Minibinder mutations against a Campylobacter CheX-like protein

The target was a chemotaxis phosphatase CheX-like domain-containing protein from an unclassified Campylobacter.

Target sequence: MFRAVEDSIKHFFEEILKGKLTQREHIEGELYGAAIMLKSEIEGEFNFYLFFSKEVFEHFRLVFLQNVTFHEGDFCDLAKECANEIIGYAKMKLNEKGGDYVLGIPEYLGRVDFENFKLDRALTFDLNGALLRVGYKKI

Starting minibinder sequence: SNLSPGIKSLLIRILLDQGWDRDAILEELIRIVREQRAEDGEEDEDEEEMVEALRRLVDEVIEEYRRR

Predicted starting complex, target first:
């Protein structure tokens, strides 16, 4: 399950967003969060949490919308859509292999302190110098 | 290689928040999709279908946006 999520993270940031993604151990700075559920009657229920520095959203802007400036009001939609795309792609790949996963509705968490989230598993990435973390808590 | 409908809809909503009109939004979406297809090495043989699909999506998102 989590390998499909890792593969989706790489697909989204390297193939779609044309960035260079490397794994890191620590994350710091201001982060903006989204949560989305991935549910399976067989495997259980997983609360996924995605945390993005604002520089990740700047990378998105530079790739797609060079003629606009993002405001913090845009981060809600950006974070939620990134969560939906990343975990949704992973869900699709898991279900192609016989999984029964159903994707929940993304929720915006606003600006977060990641120390308030105890995740069962997580990975931290550097996207061209911009930090992000993705993980889950099994329910 | 294609952007998901979710990402395209997100881009449209952002441009609406910025005050762009329908025709400007459509032109920008066409430009973005053309650039993505060129970077992926894809031909533009179905460009007319792509433009029409984007037109329908832009109109749908605008309608939903203005109802809310």
């Amino acid at each position: 399950m989590f390998r499909a999520v890792e593969d989706s993270i790489k697909h989204f940031f390297e193939e779609i967003l044309k960035g260079k993604l490397t794994q890191r151990e620590h994350i710091e700075g201001e982060l903006y969060g989204a949560a989305i559920m991935l549910k399976s009657e067989i495997e259980g229920e997983f609360n996924f949490y995605l945390f993005f520095s604002k520089e990740v959203f700047e990378h998105f802007r530079l790739v797609f919308l060079q003629n606009v400036t993002f405001h913090e009001g845009d981060f809600c939609d950006l974070a939620k859509e990134c969560a939906n795309e990343i975990i949704g792609y992973a869900k699709m790949k898991l279900n192609e292999k016989g999984g029964d996963y159903v994707l929940g509705i993304p929720e915006y968490l606003g600006r977060v302190d990641f120390e308030n989230f105890k995740l069962d598993r997580a990975l931290t990435f550097d996207l061209n110098g911009a930090l992000l973390r993705v993980g889950y808590k099994k329910i | 290689s294609n952007l998901s409908p979710g990402i395209k809809s997100l881009l449209i909503r952002i441009l609406l928040d910025q005050g762009w009109d329908r025709d400007a939004i459509l032109e920008e979406l066409i430009r973005i999709v053309r650039e993505q297809r060129a970077e992926d090495g894809e031909e533009d043989e179905d460009e007319e279908e792509m433009v029409e699909a984007l037109r329908r999506l832009v109109d749908e998102v605008i309608e939903e946006y203005r109802r809310r």

All structures and outcomes here came from computational prediction, and none from an assay.

Round 1. The binder mutations p.Ile14Ala, p.Asp17Phe and p.Glu39Phe were computed to be highly unfavorable relative to the starting design, and the variant could not be placed reliably. In helix 1, Ile14 had rested against target Leu65, Phe70 and Leu78, while Asp17 lay near the like-charged target Asp74 and Asp77. Glu39, in helix 2, had only grazed target Lys18. Lost hydrophobic packing may have outweighed any relief of charge repulsion.

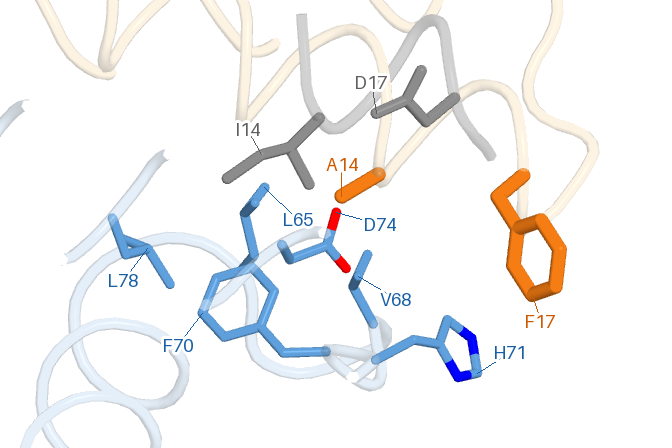
Binder p.Ile14Ala and p.Asp17Phe, with old side chains in gray and new ones in orange, near target Leu65, Phe70, Asp74 and Leu78 in blue. The close-ups each come from a single predicted structure, whose polar contacts are dashed; the discussion ignores those that don't recur across predictions.

Round 2. With p.Leu3Lys, p.Leu10Phe and p.Glu39Gln, the modelled interaction got much weaker than at the start. Binder Leu3, in the opening loop, had covered target Phe64, and Leu10, in helix 1, had fitted among target Phe60, Asp77, Leu78 and Glu81. A charge at the first site or a bulky ring at the second could have been responsible, but there was no dependable structure to inspect.

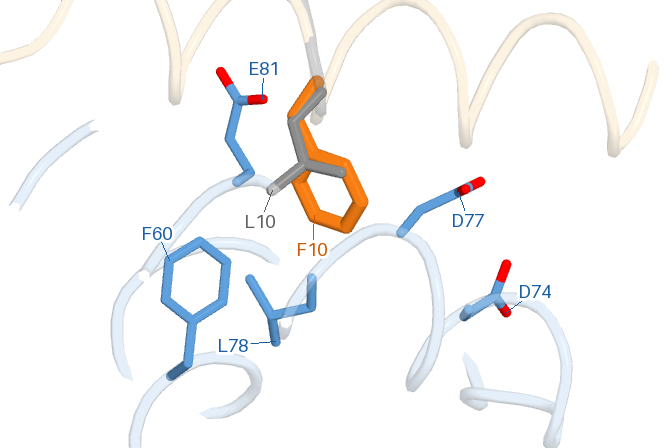
Binder p.Leu10Phe beside target Phe60, Asp77, Leu78 and Glu81.

Round 3. The calculation strongly disfavored p.Leu3Lys, p.Leu11Arg and p.Ile14Val, leaving the binding geometry uncertain. Binder Leu11, in helix 1, had sat against target Phe60, Phe64 and Leu65. This nonpolar patch probably offered little compensation for stripping water from arginine or lysine, and valine shortened the reach of binder position 14.

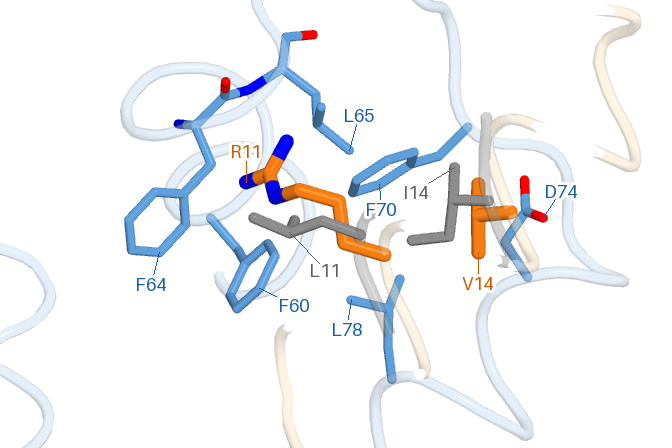
Binder p.Ile14Val and p.Leu11Arg, overlaid on the earlier design's pose, with target Phe60, Phe64, Leu65 and Phe70.

Round 4. Alone, p.Ile7Leu left predicted binding essentially unchanged and was not kept. At this helix 1 position, both isomers touched target Phe12, Phe60 and Glu85, consistent with their similar size and hydrophobicity.

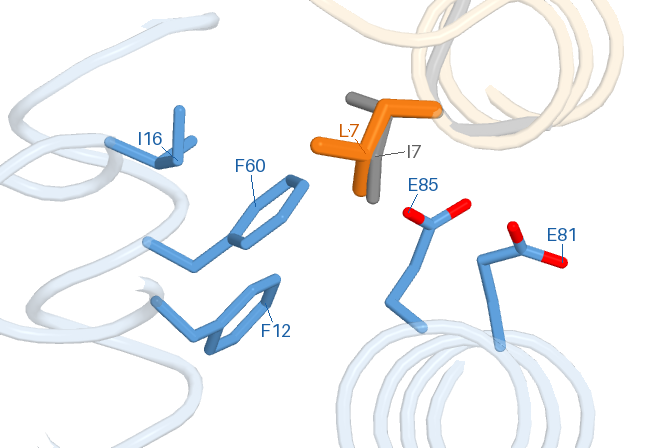
Binder p.Ile7Leu among target Phe12, Phe60 and Glu85.

Round 5. Together, p.Ile7Asn, p.Leu11Val and p.Ile14Ser were predicted to weaken binding greatly. No trustworthy complex emerged. All three positions belonged to the face of binder helix 1 that had met the target's phenylalanines and leucines. Making two polar and the third smaller probably removed much of that packing, although the individual effects were not separated.

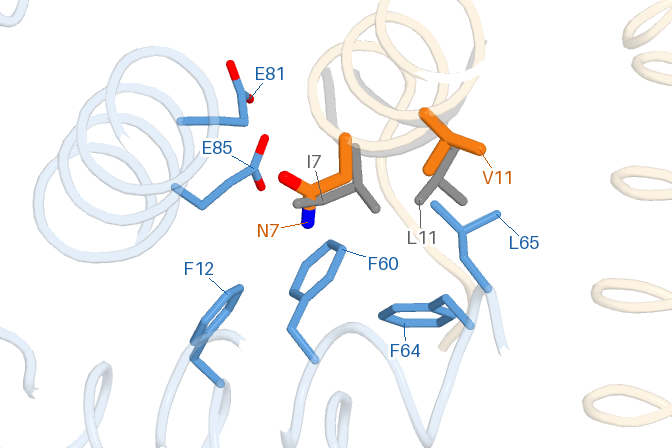
Binder p.Ile7Asn and p.Leu11Val, superimposed on the earlier design's pose, with target Phe12, Phe60, Phe64 and Leu65.

Round 6. The single mutation p.Leu10His was far inferior by the score, and the binder no longer docked convincingly. The acidic target residues Asp77 and Glu81 might seem good neighbors for histidine, but the leucine had also contacted target Phe60 and Leu78. The result suggested that this site suited an aliphatic side chain better than a flat, polar ring.

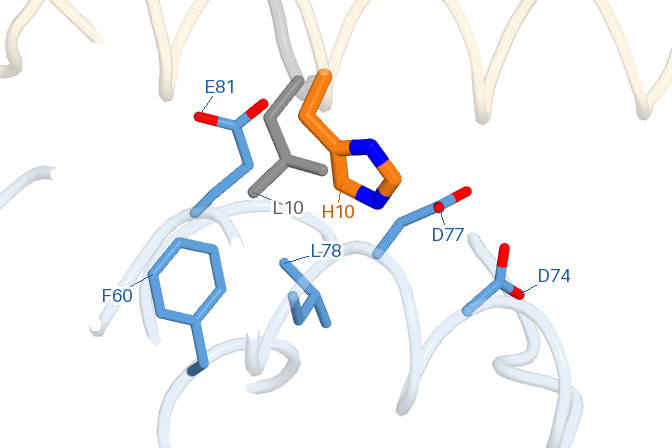
Binder p.Leu10His with target Phe60, Asp77, Leu78 and Glu81.

Round 7. Combining p.Gly6Phe, p.Gln18Asp and p.Glu28Asp was computed to be unfavorable. At the end of binder helix 1, Asp18 kept contact with target Val68 but lost glutamine's hydrogen bond to the backbone of target Thr69. It also brought a possibly repulsive charge toward target Asp74. Binder positions 6 and 28 only skimmed the target before and after, while Ile7 lost contact with target Glu85.

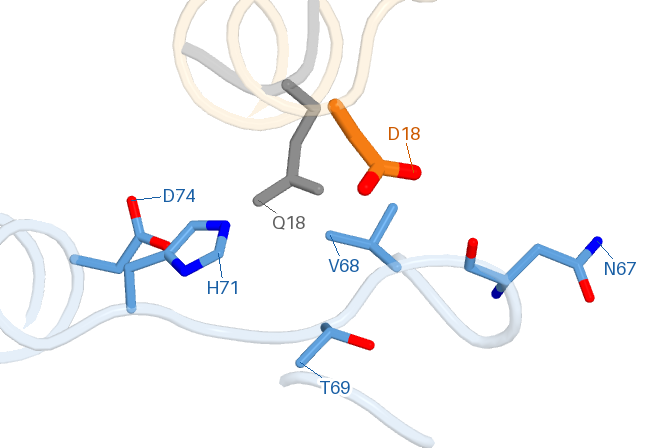
Binder p.Gln18Asp near target Val68, Thr69 and Asp74.

Round 8. The modelled interaction became far weaker with p.Ser4Arg, p.Ile7Val and p.Glu28Arg, and no reliable arrangement was found. Ser4, in the binder's opening loop, had hydrogen-bonded to target Glu85. Arginine offered a complementary charge but may have been too long for that spot, while valine offered less bulk against target Phe12 and Phe60. Binder Glu28, in helix 2, had been peripheral.

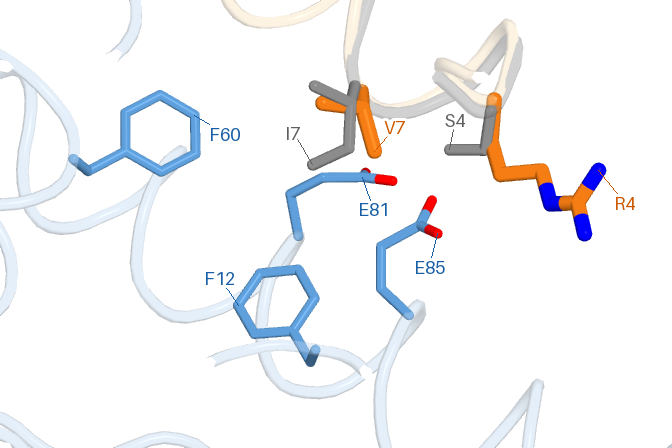
Binder p.Ile7Val and p.Ser4Arg, laid over the earlier design's pose, with target Phe12, Phe60 and Glu85.

Round 9. The set p.Ile7Lys, p.Asp17Val and p.Asp40Ser was heavily disfavored by the calculation, so the starting sequence remained the best design so far. Lysine put a charge where the binder had met target Phe12 and Phe60, and serine could not reproduce the salt bridge from Asp40, in helix 2, to target Lys18. Either could have contributed, but the variant's placement was too uncertain to tell.

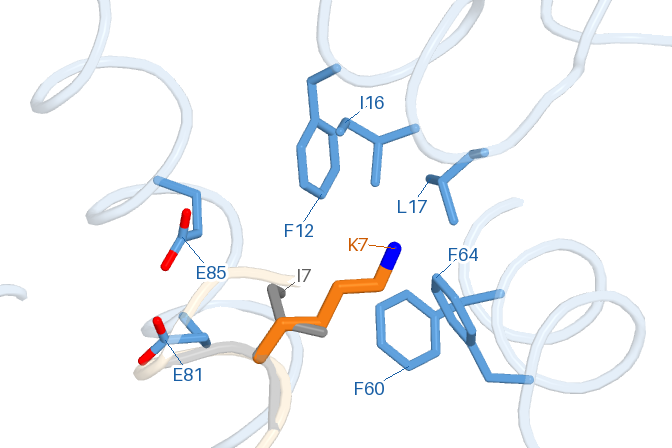
Binder p.Ile7Lys, overlaid on the earlier design's pose, with target Phe12, Ile16, Phe60 and Glu85.

Round 10. On its own, p.Gln18His was predicted to strengthen binding greatly and was carried forward. Binder His18 retained contact with target Val68 and gave up the backbone hydrogen bond to target Thr69. Instead it lay against target His71 and Asp74 and hydrogen-bonded to the latter. A ring able to both pack and donate a hydrogen bond apparently suited this acidic edge, even though binder Ile7 lost contact with target Phe60.

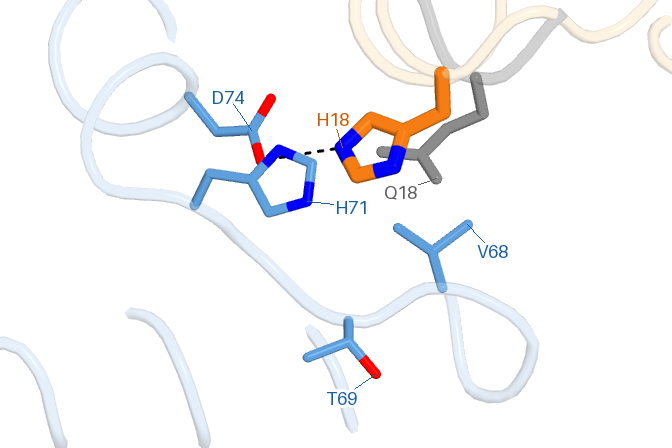
Binder p.Gln18His with target Val68, Thr69, His71 and Asp74.

Round 11. Added to the His18 design, p.Leu11Ile, p.Trp20Tyr and p.Ile25Thr were computed to be very unfavorable, with no credible docking. Isoleucine branches closer to the backbone than leucine and may have fitted target Phe60, Phe64 and Leu65 poorly. Binder Trp20, in a loop, had touched target Asn67 and Val68. Ile25, in helix 2, had no lasting target contact, so any effect there was perhaps on the binder's fold.

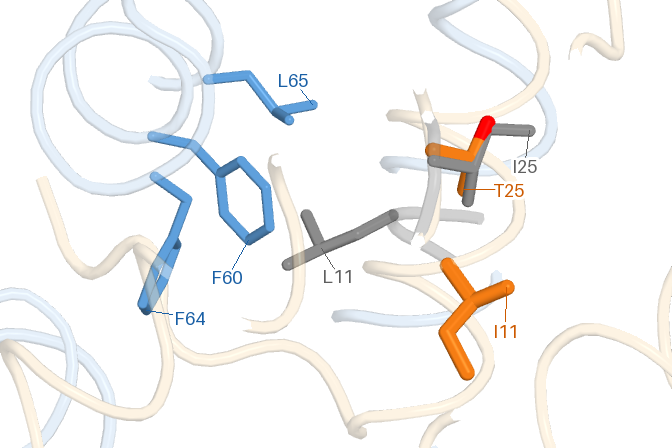
Binder p.Leu11Ile and p.Ile25Thr, superimposed on the earlier design's pose, with target Phe60, Phe64 and Leu65.

Round 12. A variant with p.Leu3Phe, p.Leu10Tyr and p.Arg13Gln was far inferior by the score to the best design so far. Both new rings kept the leucines' target partners, but replacing Arg13 in helix 1 removed a salt bridge to target Asp77. Binder Ile14 also lost its packing with target Phe70 and Leu78, as did His18 with target Asp74, although binder Asp40 regained its salt bridge. The larger tyrosine may have pushed the helix outward.

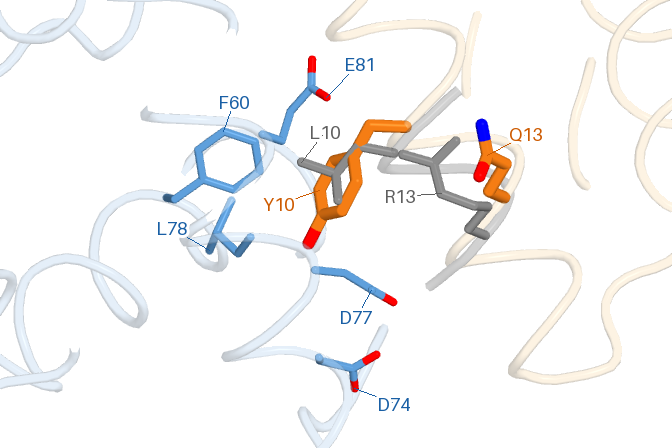
Binder p.Leu10Tyr and p.Arg13Gln beside target Phe60, Asp77, Leu78 and Glu81.

Round 13. With p.Ile7Leu, p.Gln36His and p.Glu39Ala, the modelled interaction got stronger, and all three joined His18 in the best design so far. Binder Ile7 had been touching only target Glu85, whereas Leu7 reached target Phe60 and Phe64 and made a backbone hydrogen bond to Glu85. In binder helix 2, His36 added contact with target Ile16, Ala39 stayed marginal, and Asp40 recovered its salt bridge to target Lys18. Since p.Ile7Leu had been neutral in round 4, the gain probably involved its companions or the His18 background.

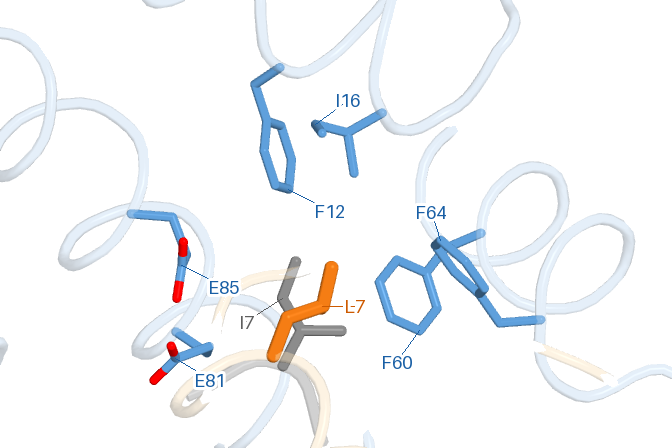
Binder p.Ile7Leu with target Phe12, Phe60, Phe64 and Glu85.

Round 14. The mutations p.Leu11Met, p.Trp20Tyr and p.Asp40Asn were favored by the calculation and were all retained. Binder Met11 kept leucine's contacts with target Phe60, Phe64 and Leu65, its flexible chain perhaps adapting more easily than valine or isoleucine. Tyr20 met target Val68 where tryptophan had met Asn67, and Asn40 replaced the salt bridge to target Lys18 with a hydrogen bond. Binder Leu7 exchanged target Phe64 for packing against Phe12 and Glu85, and binder Arg31 gained a hydrogen bond to the Phe64 backbone. No single mutation could be credited.

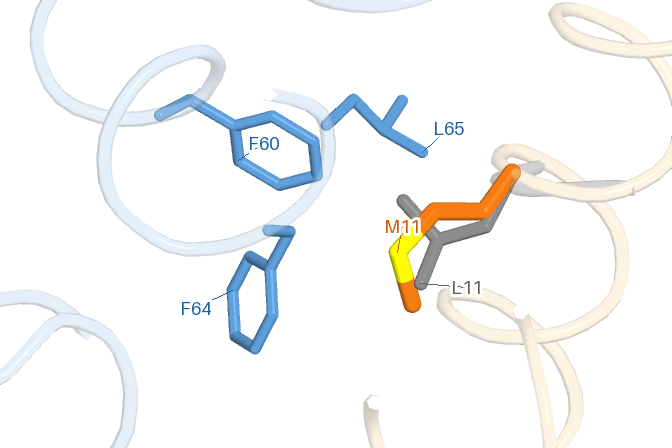
Binder p.Leu11Met against target Phe60, Phe64 and Leu65.

Round 15. Introducing p.Glu28Thr, p.Leu29Met and p.Glu42Thr made no appreciable difference to predicted binding, and the round 14 design stood. Of the original residues, only Glu28 had even brushed the target, at Asn67, and none of the replacements engaged it consistently. Binder Leu7 lost packing with target Glu85 at no evident cost.

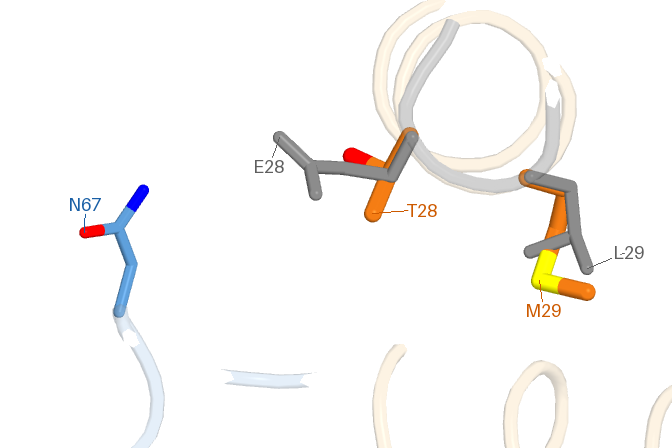
Binder p.Glu28Thr and p.Leu29Met with target Asn67.

Round 16. The mutation p.Glu43Ala was computed to be neutral and was not adopted. Neither side chain at this binder loop position made persistent contact with the target. Binder His18 picked up contact with target His71 without a clear benefit.

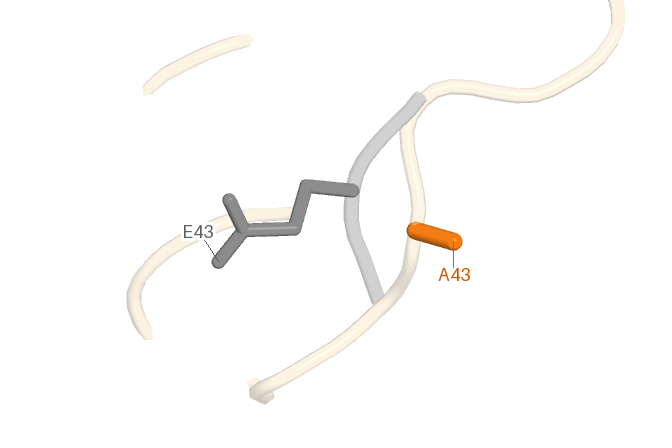
Binder p.Glu43Ala, with no target residue close enough to be drawn.

Round 17. Combined, p.Glu43Ala, p.Ile62Val and p.Tyr65Trp came out about level by the score with the best design so far, which was kept. The loop position and both helix 3 positions stayed out of the interface, which probably explained the tolerance. Elsewhere, binder Leu10 regained contact with target Phe60.

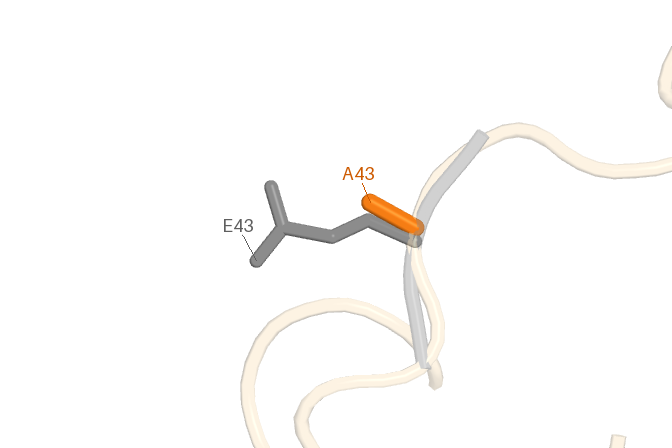
Binder p.Glu43Ala, too far from the target for any of its residues to appear.

Round 18. The reversion p.Leu7Ile was predicted to weaken binding and was discarded. Binder Ile7 held on to target Phe60 and Glu85 but lost Phe12. Added contacts from binder Leu10 to target Phe60 and from binder Ile14 to target Leu78 did not compensate. In round 4 both isomers had reached Phe12 and fared alike, so leucine's advantage appeared to depend on the surrounding sequence.

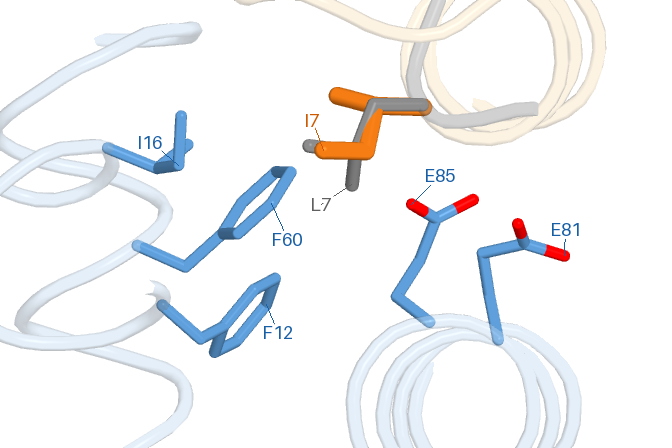
Binder p.Leu7Ile among target Phe12, Phe60 and Glu85.

The best design overall came from round 14 and was far superior to the start by the score, with a confidently predicted interface. It carried p.Ile7Leu, p.Leu11Met, p.Gln18His, p.Trp20Tyr, p.Gln36His, p.Glu39Ala and p.Asp40Asn.

Final minibinder sequence: SNLSPGLKSLMIRILLDHGYDRDAILEELIRIVREHRAANGEEDEDEEEMVEALRRLVDEVIEEYRRR

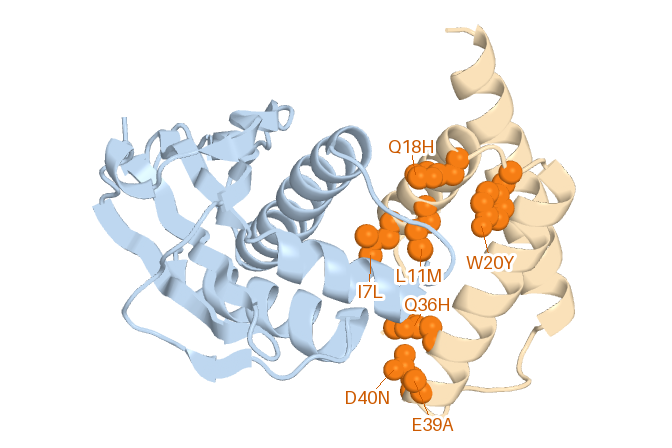
The whole final complex, with the target in pale blue, the binder in pale orange and side chains that differ from the start as orange spheres.

The predictions favored a binder that laid a nonpolar, nonaromatic helical face across target Phe12, Phe60, Phe64, Leu65, Phe70 and Leu78. Binder Leu7, Leu10, Met11, Ile14 and Leu15 formed that face, with Leu3 and Ile32 also covering target Phe64. Position 10 did best with leucine, position 11 accepted leucine or methionine, and position 7 preferred leucine to isoleucine in the final background.

Around this core, the predictions favored hydrogen-bonding side chains, most clearly binder His18 paired with target Asp74. Binder Ser4, Arg31 and Asn40 bonded to target Glu85, the Phe64 backbone and Lys18, respectively, while binder Tyr20 and His36 extended the packing to target Val68 and Ile16. The separate value of these five was not established.

The clearest substitution to avoid was histidine at position 10. The calculation also disfavored combinations that put larger rings there, introduced charged, polar or smaller residues into the nonpolar face, or placed aspartate at position 18. Variants changed only outside the interface brought no predicted gain.